Client: The target is an ATP-binding cassette domain-containing protein from Glycomyces: MSDSRDETKEMTALPGIGGAPSEGAAVSDKTAIFDRSDVTGEPFLVAQGLSAKGHQGAVFTGIDVSAELGQLVAVSGDAGDGRSALLLALSGRFTLSGGTLKVDGRTEPGQIRRRFTVALAGPAIGFDEYHTVATCIKETITVSKGAATRANIAAWLDRLALHLDSGDTFGFLPRIEQLRFAIACAAAARTPAIVVDDIDTGLNGAGGELVFESLRTVADAGQLVLAACTRHDPPADTVVDLRGNRLENGGRK

The starting design is an 86-residue minibinder: MSDIIEYIIKLEIDDEGDLLESLQLFNYFYFRYMMETEGNKEVYDKTEEYKEEAKDIVSNSELPFEERFKRTLEVLREFKELIDSQ

Folding the sequences together gives this model.
Amino acid sequence: MSDSRDETKEMTALPGIGGAPSEGAAVSDKTAIFDRSDVTGEPFLVAQGLSAKGHQGAVFTGIDVSAELGQLVAVSGDAGDGRSALLLALSGRFTLSGGTLKVDGRTEPGQIRRRFTVALAGPAIGFDEYHTVATCIKETITVSKGAATRANIAAWLDRLALHLDSGDTFGFLPRIEQLRFAIACAAAARTPAIVVDDIDTGLNGAGGELVFESLRTVADAGQLVLAACTRHDPPADTVVDLRGNRLENGGRK
Amino acid sequence: MSDIIEYIIKLEIDDEGDLLESLQLFNYFYFRYMMETEGNKEVYDKTEEYKEEAKDIVSNSELPFEERFKRTLEVLREFKELIDSQ
């Protein structure tokens, strides 16, 4: 007997995201105890020895990380440590100089790219600061090819308890609202994973905690969340610490 | 950096959503390049011109997708030549 009922094994069958559950929404493996671990499901994301170079040398070297859907992974480091570049690399949006990356069984950058939505929180990758919230929503719908809708973006804004006027200008929103609006839009795009850069710069401690709570809400809904921060001890399931990384793994560059 | 721009040129861009996302990615590499060329005003000004040109092309709803894609690639290739000349 095969389980060939899965005629639609495309990415549109993601669990529980945006309040629109699919057949895969409640899929859970029990922690079964057998005399042998014959089947250990491959992690959703596996990165081994990832390295990248920029104009002035290594951006990051020798990064190892694995992650599952529903987890929050924090990339921790200071300015210039390669946080943004690593997030883009893990999401199929940055050229690697070494190592291997496999996401959802895929190694092709274009296929990996399609598994991720980048939250446009800025400053490097952000909504246009002069656009209204309404225009940002339209952009989100277009980039997601209609997977995000006004209805499910509104549902995510409500889930995060974020109240915005559609006529508000993105760049004039407080930083905490810029971040949480961008997170809601990214989650609404219904990709298996989201990426959020620069989540704690310009926030006080309470603001930072609210952003991490928002990220946890997205992860608990079933998406993988990759987030970059400066905090040494973020409340994440996995922490990738980039401090000193560019020199540690490659023979003294 | 020029290898990174060539990577953007080779992305799978099939529709307007892909083109808009490629502009978002271009803004990241623009930002990185600007930080690497800090203190060179002429390179900074020229790089800013390429960023604004690409933004204007991608957002021009009066142009069909294929024309916007073609023109965006031309801007990216010119930017790559600037980077390569440094």

What does the site look like?

Consultant: The binder's second helix supplies most of the interface. Toward one end, its D18 and E21 pair with a basic patch made of the target's R93, R113, R114 and K145. Further along, its Y28 and F29 meet a largely hydrophobic surface that includes the target's L88, F94, A124 and I125. Helix 1 lies by the target's H55 and F94, while helix 3 reaches the target's D128. The structures and binding effects I describe may be plausible, but all are computed, not measured.

Client: Each step is compared with the best design so far, the incumbent. What does E36Y do in helix 2?

Consultant: It is a predicted loss, so the starting design stays. The binder's E36 rests against the target's H55 and Q56, with a backbone hydrogen bond to the latter. A tyrosine ring may fit poorly there, though the variant cannot be placed reliably enough to tell.

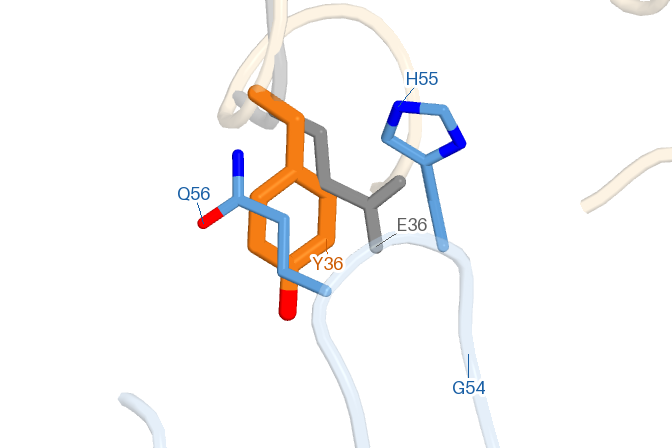
E36Y laid onto the earlier design's pose, with the old side chain gray, the new one orange and target G54, H55 and Q56 blue. Throughout, dashed lines are the polar contacts of just the one model drawn; the discussion ignores those that don't recur across predictions.

Client: And Y7N, in helix 1?

Consultant: That is predicted to bind better and becomes the incumbent. Tyrosine lies against target R93 and hydrogen-bonds to the backbone of target G92. Asparagine instead touches target F94 and hydrogen-bonds to both backbone and side chain of target T95. The smaller residue may let the following loop settle closer, since the binder's L11 and E12 now reach target R113, and its D14 pairs with target R114.

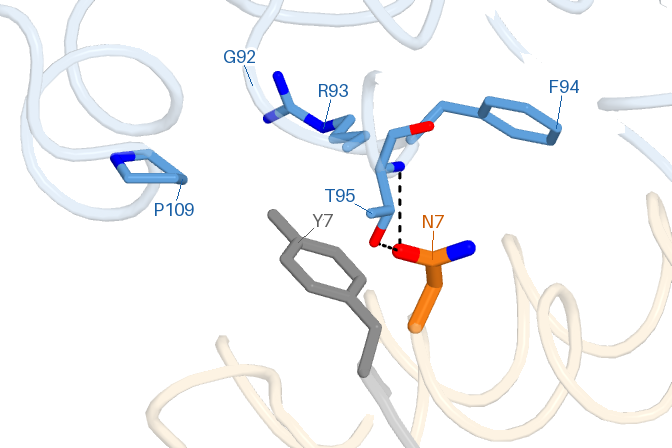
Y7N with target G92, R93, F94, T95 and P109.

Client: What about L11Q in that loop?

Consultant: It gives a large predicted loss and is set aside. Leucine leans on target R113, whereas the glutamine variant has no dependable pose. Losing a nonpolar contact with the arginine's stem may matter in this design, but that is only an inference.

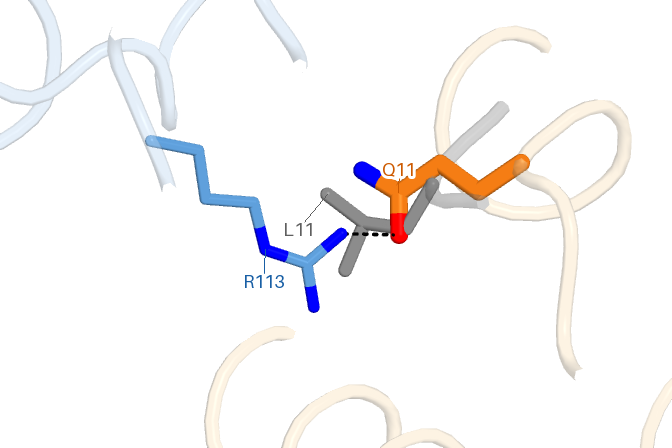
L11Q beside target R113.

Client: How does F31S in helix 2 fare?

Consultant: It scores above the incumbent and is carried forward. Phenylalanine covers the target's P123 and A124, while serine makes no lasting contact here. Elsewhere, the binder's L25 and Y28 give up some packing, but its D3 gains target G54 and F94, and its I4 gains target L88. Removing bulk plausibly lets helix 1 seat better.

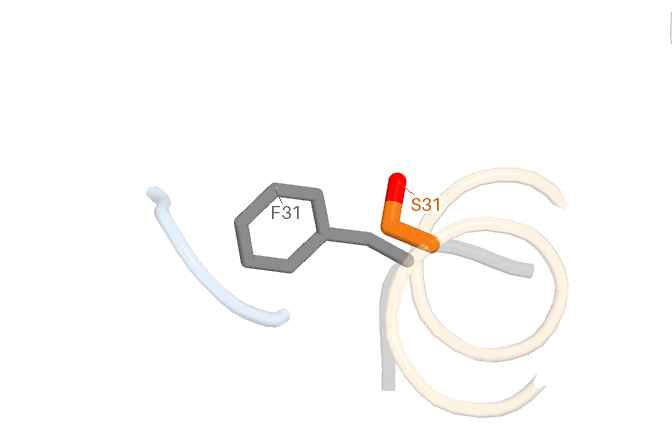
F31S, with the old binder laid onto the new pose.

Client: What happens with E16G, at the start of helix 2?

Consultant: The variant is a far poorer predicted binder, so E16 stays. The glutamate rests on target T142, and with glycine no clear binding arrangement emerges. Glycine removes that side chain and also loosens the backbone, which could fray the helix.

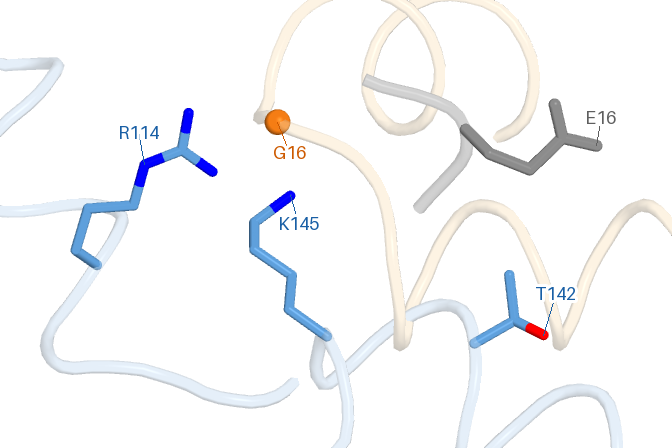
E16G laid onto the earlier design's pose, with target R114, T142 and K145.

Client: And L25E, further along that helix?

Consultant: It is predicted to diminish binding sharply and is dropped. Leucine sits against target I125, while the variant's placement is uncertain. A likely cost is burying a charge against hydrophobic surface, even with target arginines nearby.

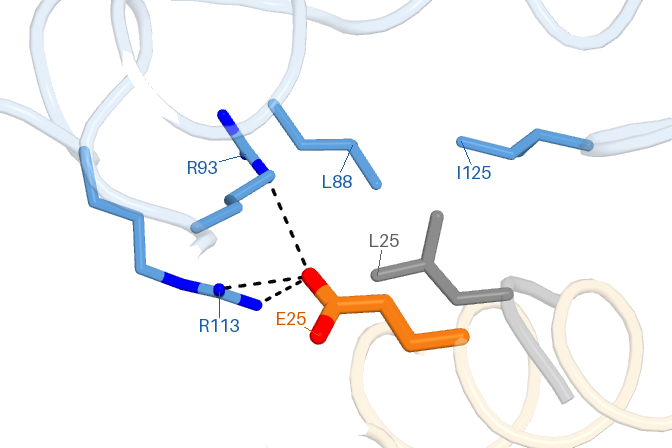
L25E among target L88, R93, R113 and I125.

Client: What about the helix 2 pair E21L/Q24K?

Consultant: It scores far below the incumbent, and neither substitution is kept. The binder's E21 forms salt bridges with target R93 and R113 and touches target V143; leucine only meets target V118. At binder position 24, lysine turns a hydrogen bond with target E139 into a salt bridge and reaches the backbone of target G126. The pose also shifts. I suspect the lost arginine pairing, but this step cannot separate the two substitutions.

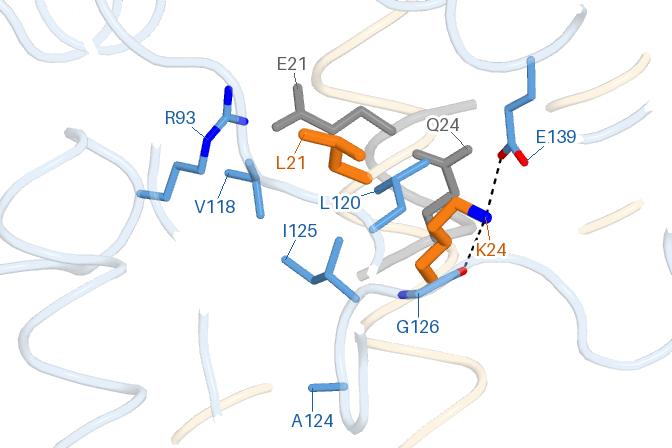
E21L/Q24K with target R93, V118, L120, A124, I125, G126 and E139.

Client: And S2L/I4Y in helix 1?

Consultant: That pair is predicted to bind worse, so the incumbent stands. The binder's S2 only grazes target H55, but its I4 nestles against target L88 and F94. Neither replacement holds a contact, the binder moves, and its D3 loses its hold on the target's G54, H55 and F94. Tyrosine may be too large for the isoleucine's place, though S2L could contribute.

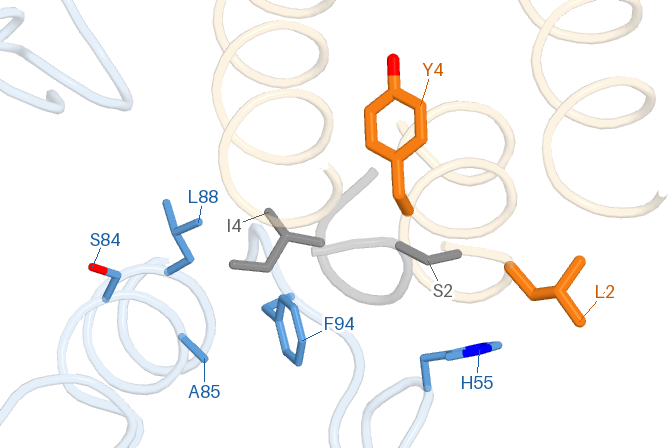
S2L/I4Y with target H55, S84, A85, L88 and F94.

Client: What does Y28M do in helix 2?

Consultant: It scores about level with the incumbent, which keeps its tyrosine. Methionine covers the same target residues, A124 and I125, although the binder's I4 slips off target L88. At this stage, hydrophobic packing seems to count for more than the ring itself.

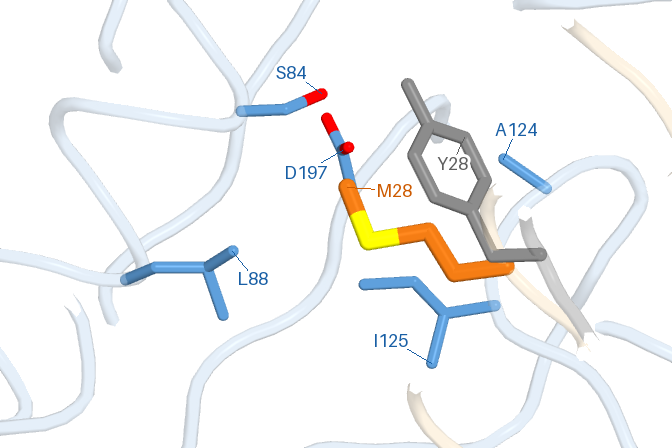
Y28M with target S84, L88, A124, I125 and D197.

Client: How about S59Y, in helix 3?

Consultant: It brings a large predicted gain and joins Y7N and F31S in the incumbent. Serine has no stable contact, whereas tyrosine reaches the target's H131 and E139, hydrogen-bonding to the glutamate. The binder's N27 also picks up target G126, and its Y28 meets target A121. The longer side chain appears to span a gap, offering both a ring for packing and a polar tip.

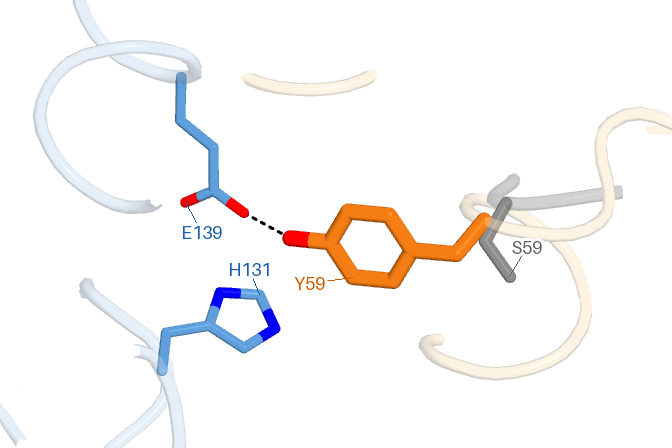
S59Y with target H131 and E139.

Client: And R32S, back in helix 2?

Consultant: That is predicted to bind much worse and is not retained. Arginine forms a salt bridge with target D197, hydrogen-bonds to target S84 and lies against target A124. Serine does none of this, and the binder shifts, losing some helix 1 packing. Both reach and positive charge probably matter.

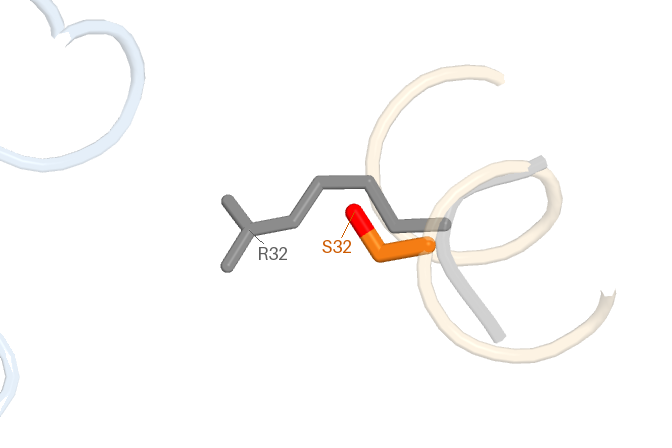
R32S, with the old binder laid onto the new pose.

Client: What comes of E6D in helix 1?

Consultant: A predicted loss, so E6 remains. Glutamate merely brushes target H55, and aspartate actually hydrogen-bonds to it, while the binder's S31 loses a contact it has by now made with target A124. The contacts do not clearly explain the result; aspartate's lower helix propensity might.

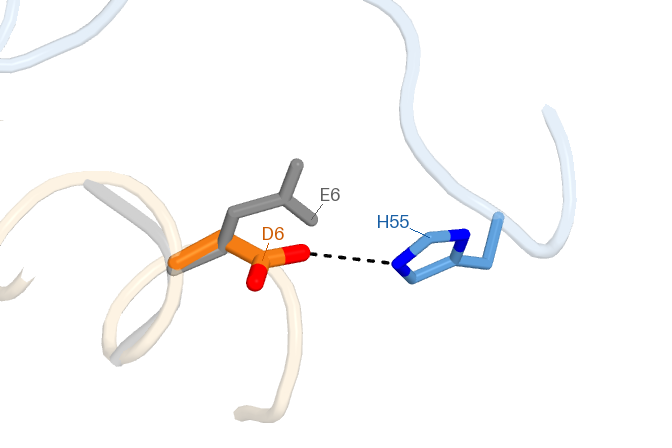
E6D beside target H55.

Client: And D15L, in the loop before helix 2?

Consultant: It scores far below the incumbent and is discarded. Aspartate lies against target K145 and forms a salt bridge with it. Leucine cannot pair with that charge, which may be why the variant finds no convincing pose.

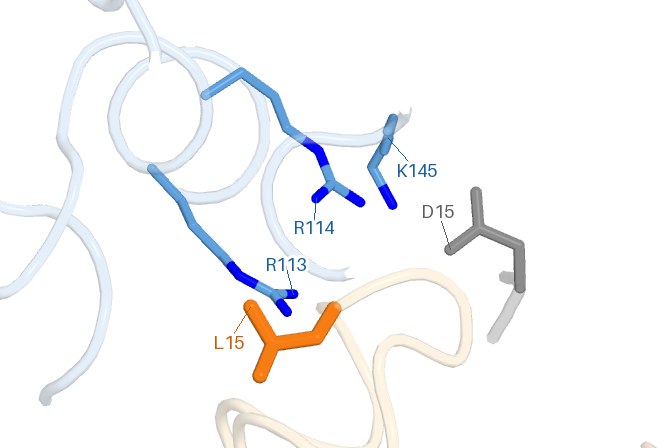
D15L laid onto the earlier design's pose, with target R113, R114 and K145.

Client: What if binder position 31 changes again, with S31L?

Consultant: The predicted loss is large, and serine stays. Both residues touch target A124, but with leucine the pose moves, and the binder's D3 and I4 lose contacts with the target's H55, F94 and L88. Together with the phenylalanine result, this suggests that bulk here pushes helix 1 out of place.

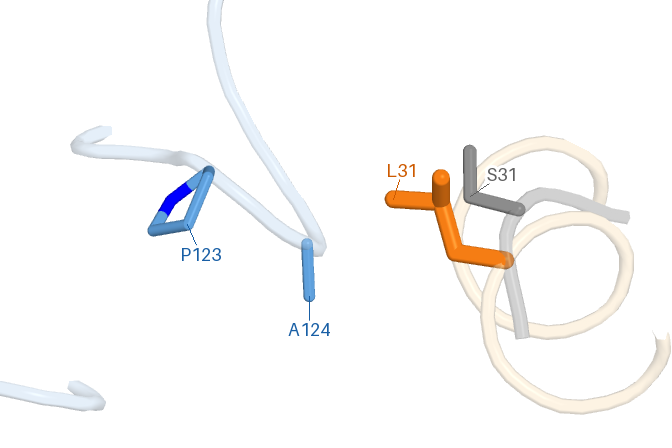
S31L with target P123 and A124, the old binder laid onto the new pose.

Client: How does K55M in helix 3 compare?

Consultant: It makes a much poorer predicted binder, so lysine is kept. The binder's K55 forms a salt bridge with target D128, whereas methionine only skims target H131. Some packing by helices 1 and 2 goes too. Since the side chains are similar in length, charge is the likely difference.

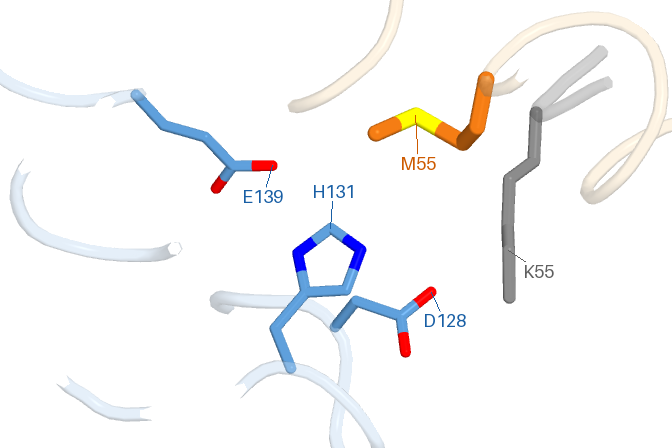
K55M with target D128, H131 and E139.

Client: What about L11Q/Y30A, in the loop and helix 2?

Consultant: Together they are predicted to boost binding, and both enter the incumbent. The binder's L11 touches target R93 and R113 at this point, and glutamine keeps only the R93 contact. Neither tyrosine nor alanine at binder position 30 steadily engages the target, so the contacts leave the gain unexplained. L11Q alone is a large predicted loss in the earlier design, but that design also lacks F31S and S59Y, so Y30A cannot simply take the credit.

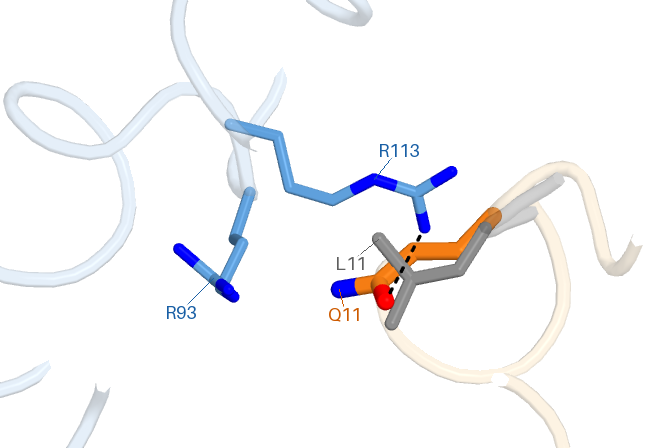
L11Q with target R93 and R113.

Client: And L20K in helix 2?

Consultant: Predicted binding is essentially unchanged, and the incumbent keeps leucine. That residue contacts the target's E139, T142 and V143. Lysine gives up V143 and adds a salt bridge to E139, while the binder's Q24 loses its hydrogen bond to the same glutamate and its E16 regains target T142. These exchanges may roughly cancel.

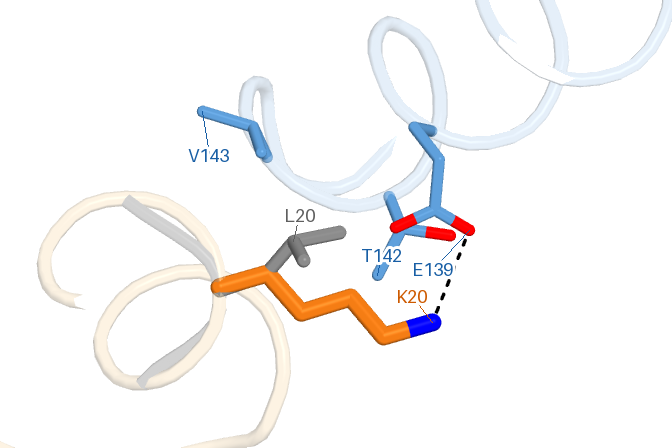
L20K with target E139, T142 and V143.

Client: What does D15A/K80E do, in the loop and helix 4?

Consultant: It is predicted to bind far worse, and neither substitution is adopted. Alanine loses the salt bridge to target K145, glutamate loses the lysine's glancing contact with target H55, and the binder takes a different pose. The D15L result points toward the missing aspartate, although the charge reversal at binder position 80 may contribute.

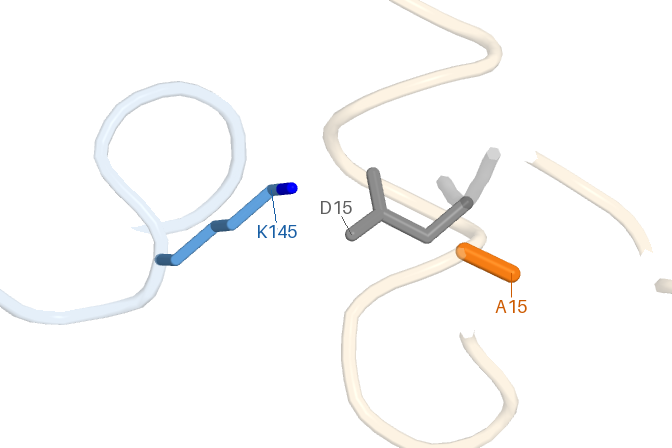
D15A beside target K145.

Client: Which design is best overall?

Consultant: The one carrying Y7N/L11Q/Y30A/F31S/S59Y: MSDIIENIIKQEIDDEGDLLESLQLFNYFASRYMMETEGNKEVYDKTEEYKEEAKDIVYNSELPFEERFKRTLEVLREFKELIDSQ

It is predicted to bind far better than the starting design, and its interface is modelled with confidence.

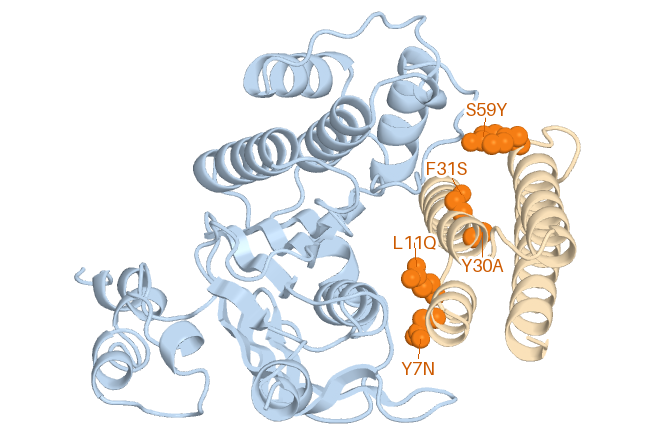
The whole final complex, with the target pale blue, the binder pale orange and side chains that differ from the start as orange spheres.

Client: So what does this target want from a binder?

Consultant: The predictions favor matched charges around a hydrophobic middle. Acidic binder residues D14, D15, D18 and E21 face the target's basic patch, with the clearest evidence for D15. The binder's R32 and K55 supply long, positive side chains for the target's D197 and D128.

In the middle, they favor nonpolar packing from the binder's I4 against target L88 and F94, and from its L25 and Y28 around target L120, A124 and I125. Binder position 28 also accepts methionine, and position 20 accepts lysine as well as leucine. A compact hydrogen-bonding asparagine at binder position 7 suits target T95, a tyrosine at 59 reaches target H131 and E139, and 31 does best small. The binder's Q11 and A30 are supported only as a pair.

The predictions argue against removing the salt bridges from binder positions 15, 32 and 55, putting an acid at 25, adding bulk at 31 or perhaps 4, and introducing glycine at 16. Less strongly, they disfavor aspartate at 6 and tyrosine at 36. They tend to favor side chains that let the first three helices sit on the target together.